A binder for this type II toxin-antitoxin RelE/ParE family toxin from Erwiniaceae faces a mixed surface. Glutamates and arginines crowd around a few nonpolar side chains on a helix, next to an exposed strand. Covering charged groups strips away their water, and the binder has to repay that cost with new interactions.

The target sequence: MTRATLSEEAELDLAEIREYSIGQFSRAIAKEYLSNMRQTMKRLADHPAIGEDKSNELWPGVRCFPYMSHGIYFIEVKDGIAVIGIIHQSRLPTVLLKRQPDA

The starting design, a 65-residue minibinder with three helices: MSKKEQYKKVYEIRSKVRKAAGGFMSEEESEEADRKTAKVLKKYGLTLDKAIIQAKKNFGKSKHR

Every structure and binding effect here is computed, not measured. Each design is built on the best so far, the incumbent, and compared with it. Target residues are labelled as such, and all others are the binder's.

Problem: What do T47E and D49E do? Loop residue T47 hydrogen-bonds to target E19, while D49 on helix 3 forms a salt bridge with target R18.

Solution: Predicted binding is essentially unchanged, so the incumbent stays. E49 keeps the bridge, but E47 finds no lasting partner and K50 loses its bridge to target E19. Those links to target E19 may be dispensable.

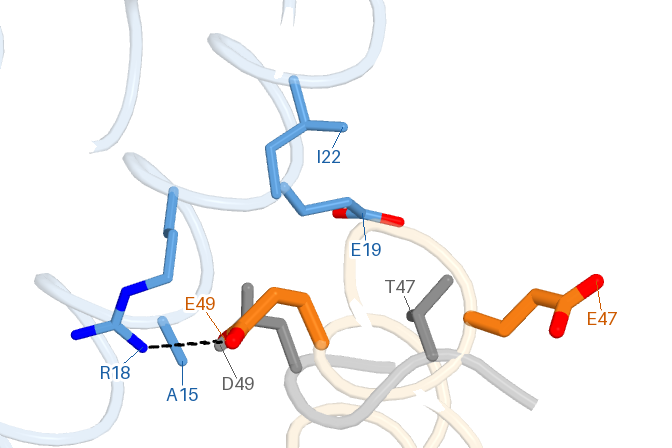
T47E and D49E near target A15, R18, E19 and I22, with old side chains gray, new ones orange and target residues blue. Each close-up shows one of several predicted models, with close polar atoms joined by dashes; only those that persist from model to model count as bonds in the text.

Problem: How do R18Q, F24S, E27V and K56W fare? Binder R18 and K56 touch target E8, loop residue F24 rests against target L6, S7 and A82, and E27 pairs with target K42.

Solution: The modelled interaction gets weaker, and the binder cannot be placed reliably. Losing an aromatic ring and two salt bridges could explain it.

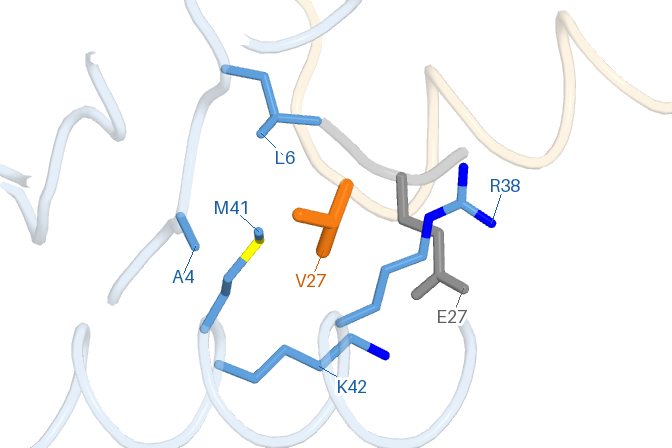
E27V beside target R38, M41 and K42.

Problem: What about R14N and E29H? R14 on helix 1 has no regular partner, while E29 on helix 2 pairs with target R3.

Solution: Predicted binding is greatly reduced, with no clear docking position. Mostly neutral histidine is probably a poor substitute for an acid facing arginine.

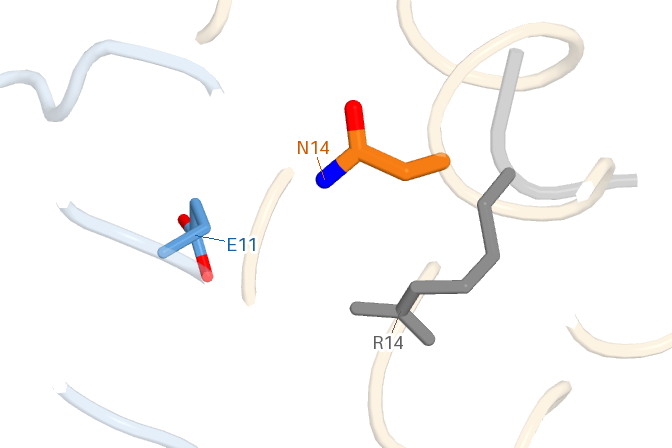
R14N overlaid on the incumbent's pose, near target E11.

Problem: What follows from Y11F, G23A, F24P and E27Q? Y11 and G23 graze target E8, F24 lies on the target strand, and E27 bridges to target K42.

Solution: The design is predicted to bind far more weakly, and its placement is uncertain. Alanine and proline restrict the backbone, which may distort the loop beside the strand.

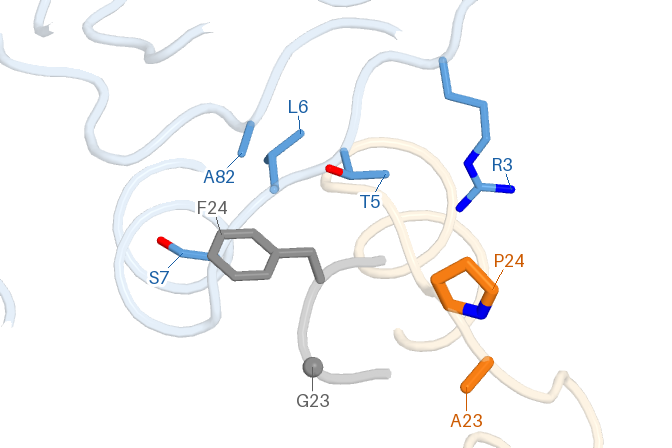
F24P and G23A overlaid near target T5, L6, S7 and A82.

Problem: What happens with G23S, F24Y, K50L and I53V? G23 and F24 face target L6. On helix 3, K50 pairs with target E19 and I53 covers target A15 and E16.

Solution: The set is predicted to be very harmful, leaving no dependable contacts to inspect. The loop may be crowded, or valine may cover too little of the target helix.

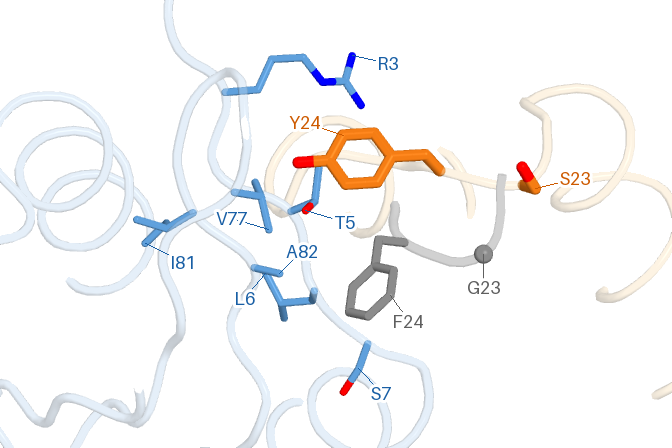
F24Y and G23S overlaid near target L6, S7, V77 and A82.

Problem: How do E29L and K50R play out? The old residues form salt bridges with target R3 and E19, respectively.

Solution: The modelled interaction gets much weaker, and no convincing complex emerges. Arginine preserves the charge at 50, so suspicion falls again on losing the acid at 29.

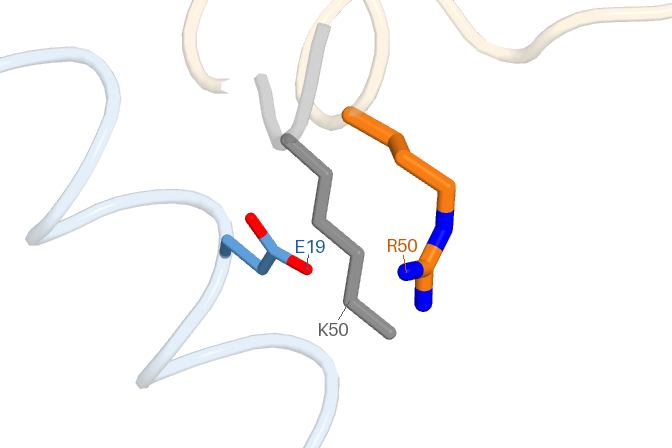
K50R beside target E19.

Problem: What comes of F24H and K50G? F24 sits against target L6, S7 and A82, and K50 reaches target E19.

Solution: Predicted binding is sharply reduced, with the docking unresolved. Histidine is more polar than phenylalanine and glycine tends to loosen helices, so either could contribute.

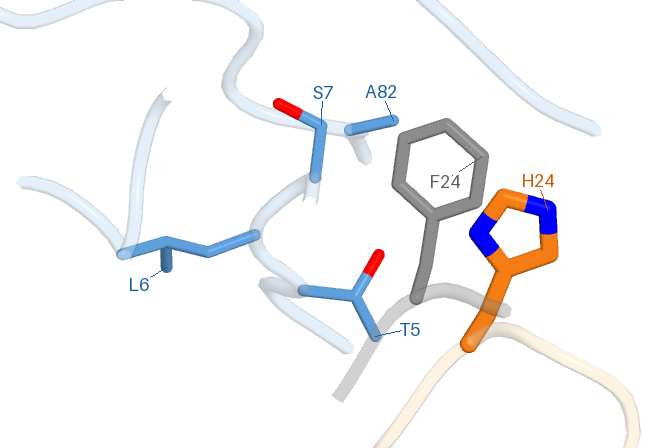
F24H overlaid near target T5, L6, S7 and A82.

Problem: What do K56F and H64Y do? K56 on helix 3 touches target L12 and bridges to target E8, while H64 in the tail has no lasting contact.

Solution: The design is predicted to bind more tightly and becomes the incumbent. F56 lies across target E8, E11 and L12. The binder shifts, so that Y11 hydrogen-bonds to target E8 and F24 leaves target S7 and A82. A ring against leucine and the glutamates' carbon stems may be worth more than an exposed salt bridge, though neither edit is tested alone.

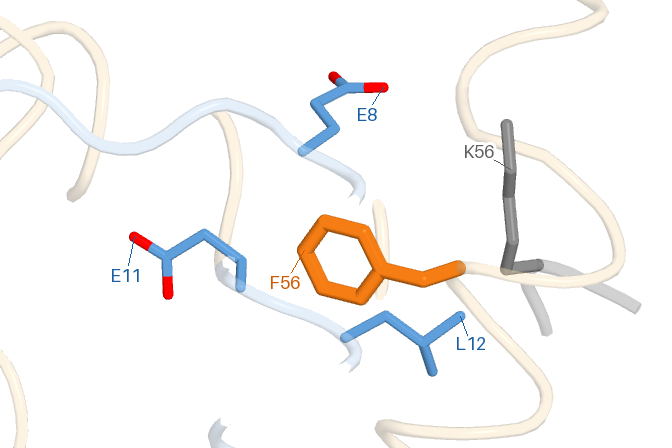
K56F beside target E8, E11 and L12.

Problem: How do E12K on helix 1 and Q54E on helix 3 fare? Neither old residue consistently touches the target.

Solution: Together they are predicted to be very harmful, and the binder loses its defined position. The contacts do not explain this.

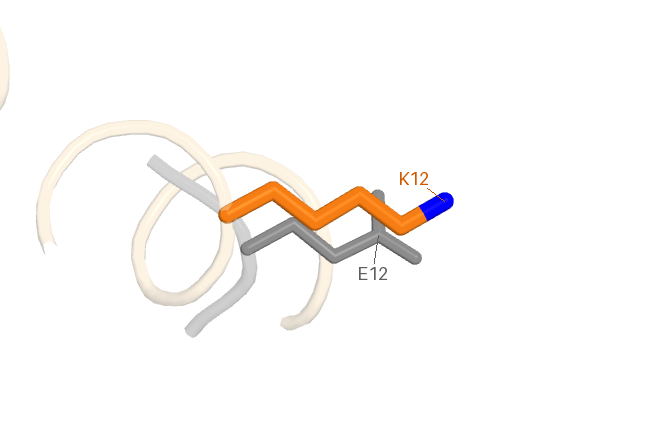
E12K overlaid on the incumbent's pose, with no target residue close enough to draw.

Problem: What about F24A, E27K, K36R and K61F? F24 now nestles among target A4, L6, R38, M41 and K42, and E27 pairs with target K31. K36 has no regular partner, and K61 in the tail makes a backbone hydrogen bond with target E8.

Solution: The modelled interaction gets far weaker, without a trustworthy arrangement. Alanine probably leaves a gap, and K27 may repel target K31.

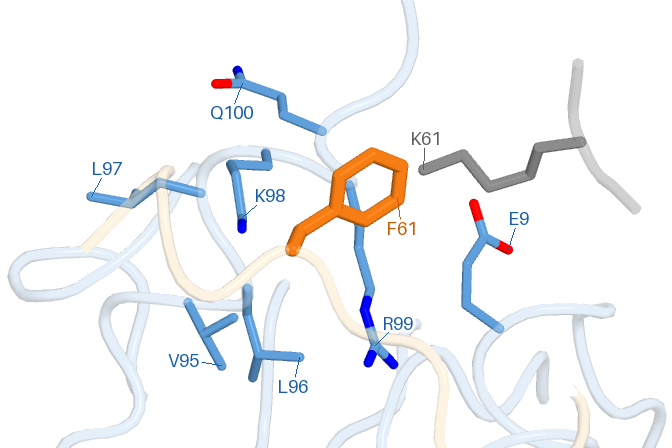
K61F overlaid near target E9, K98 and R99.

Problem: What follows from E27K, L48D, D49E and Y64F? E27 and D49 bridge to target K31 and R18, respectively, L48 skims that arginine, and Y64 has no lasting contact.

Solution: Predicted binding is greatly reduced, and the new contacts are uncertain. D49E was tolerated earlier, making the charge reversal at 27 or the lost leucine in helix 3 likelier causes.

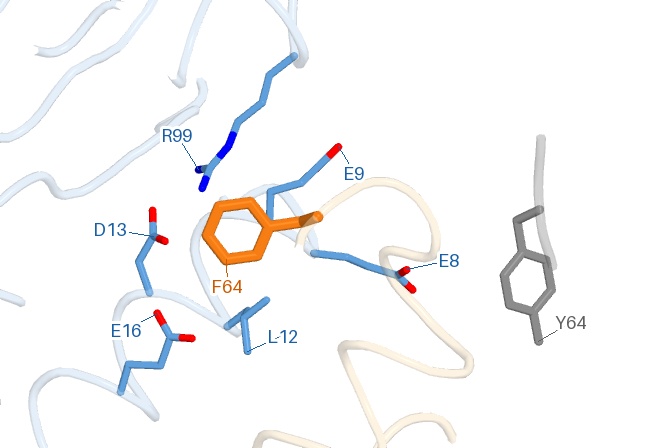
Y64F overlaid near target E9, L12, D13 and R99.

Problem: What happens with Y11F, E27K, S30F and D49Y? The old residues make polar links to target E8, K31, R38 and R18, in that order.

Solution: This design is predicted to bind much more weakly and cannot be docked with confidence. Each edit removes a hydroxyl or acid used at the interface, and the losses may add up.

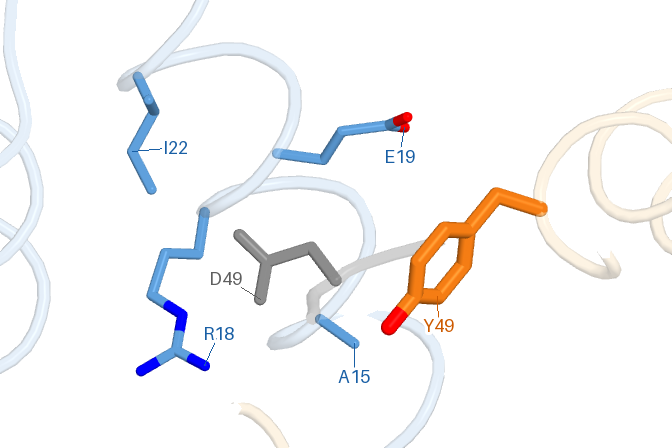
D49Y overlaid near target A15, R18, E19 and I22.

Problem: How do E27Q, D49S, K57G and K61Y play out? The two acids pair with target K31 and R18, K57 leans on target L12, and K61 bonds to target E8.

Solution: The combination is predicted to be very harmful, with no settled binding mode. Two lost salt bridges and a glycine in helix 3 are plausible reasons.

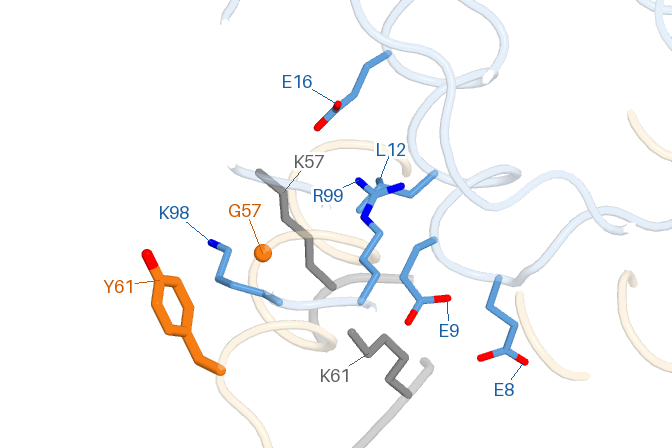
K61Y and K57G overlaid near target E8, E9, L12 and E16.

Problem: What comes of F24I, I52F, I53Y and K61N? F24 touches target L6 and M41, both isoleucines meet target A15, and K61 links to target E8.

Solution: The modelled interaction gets much weaker, and its geometry is unclear. A small alanine lets helices approach closely, so two bulky rings may wedge them apart.

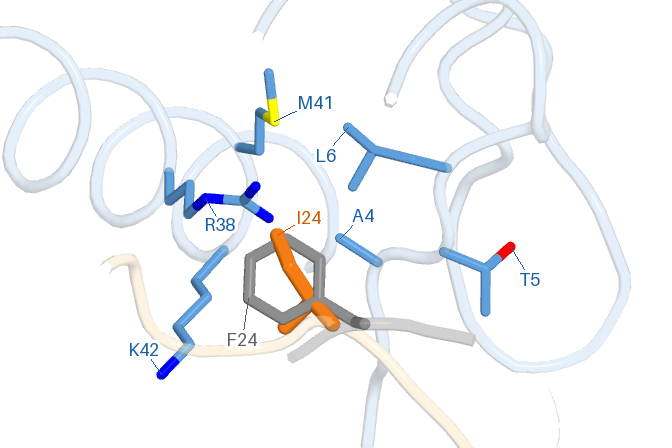
F24I among target A4, L6, R38, M41 and K42.

Problem: What do F24A, I52V, I53L and F56W do? F24 contacts target L6 and M41, while the other three line the target helix around L12 and A15.

Solution: Predicted binding is steeply reduced, and no reliable complex appears. All four positions stay hydrophobic, which suggests that size and shape matter too.

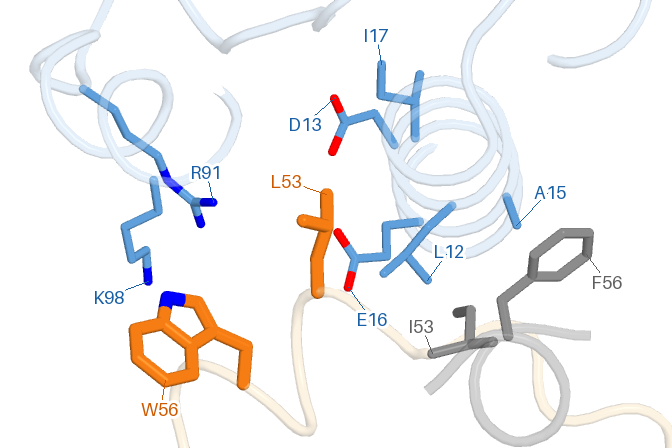
F56W and I53L overlaid near target L12, A15 and E16.

Problem: What about Y11Q and D34L? Y11 hydrogen-bonds to target E8, and D34 on helix 2 pairs with target R18.

Solution: The design is predicted to bind far more weakly, with its position in doubt. Leucine cannot form a salt bridge, and glutamine may not replace tyrosine's reach or packing.

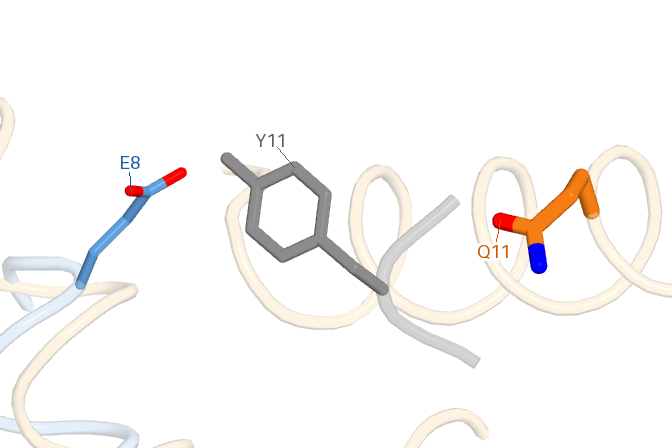
Y11Q overlaid near target E8.

Problem: How do K9E, V17I, T47E and K50E fare? K9 and V17 on helix 1 have no regular target partner, nor at present does T47, while K50 bridges to target E19.

Solution: Predicted binding is greatly improved, and all four edits pass into the new incumbent. E47 only brushes target R27, as E50 does target E19. Elsewhere, F24 gains target T5 and S7 and binder R18 returns to target E8, while G23 loses a backbone bond. The edited residues' own contacts do not explain the gain, though a more negative binder or altered internal packing might.

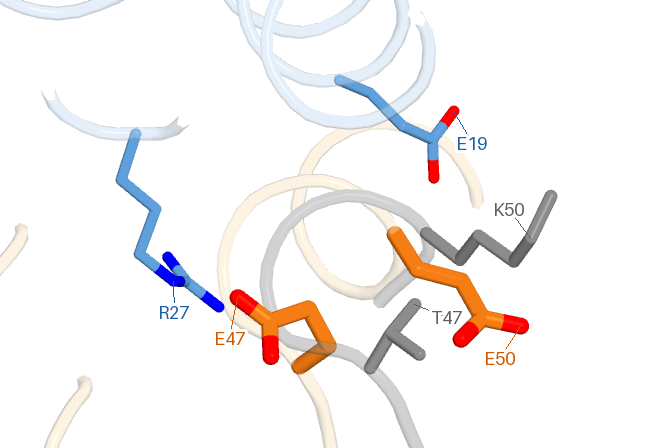
K50E and T47E with target E19 and R27.

Problem: What happens with D49G, I52F, Y64R and R65M? D49 pairs with target R18 and I52 meets target A15. In this incumbent, Y64 rests against target S7, I75, I84 and P101 and hydrogen-bonds to target W59, while R65 grazes target P101.

Solution: The modelled interaction gets far weaker, leaving no credible placement. Arginine probably suits the tyrosine's largely nonpolar site poorly, and helix 3 may suffer from the lost bridge and added bulk.

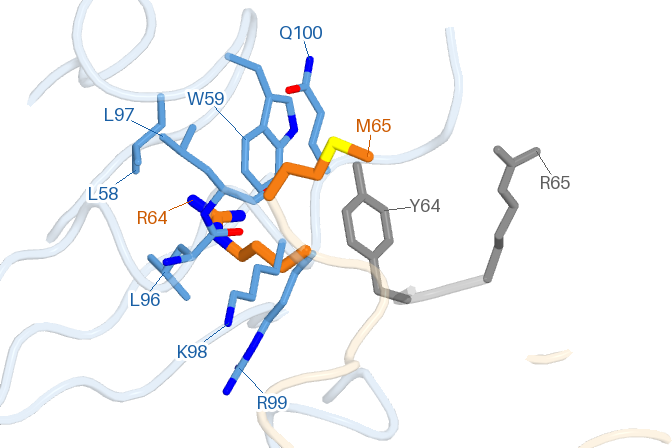
Y64R and R65M overlaid near target W59, L96 and R99.

The best design overall carries K9E, V17I, T47E, K50E, K56F and H64Y, and is predicted to bind far more tightly than the start, with a confidently modelled interface.

Its sequence: MSKKEQYKEVYEIRSKIRKAAGGFMSEEESEEADRKTAKVLKKYGLELDEAIIQAFKNFGKSKYR

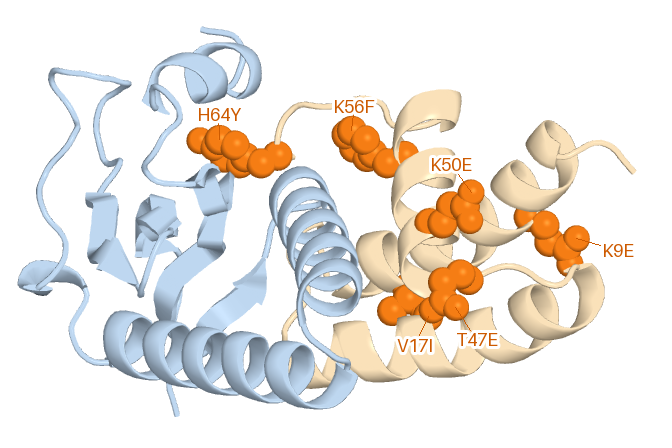
The whole final complex, with the target pale blue, the binder pale orange and side chains that differ from the start as orange spheres.

So what does this target want? Since the edits always come in groups, each position's role is an inference. The predictions favor closely fitted nonpolar side chains along the target helix: I52 and I53 over target A15, and F56 over target E8 and L12. They also favor F24 against the strand, where the M25 backbone bonds to target L6, and Y64 reaching target W59, I75 and I84.

Around that core, the favored design places acids at 27, 29 and 49, opposite target K42, R3 and R18, and hydroxyls at 11 and 30 for target E8 and E11. Binder R18 adds a hydrogen bond to the backbone of target L6. The lysine salt bridges at 50 and 56 appear expendable. The predictions disfavor designs that remove those acids or hydroxyls, replace F24, put rings at 52 or 53, or introduce glycine into helix 3.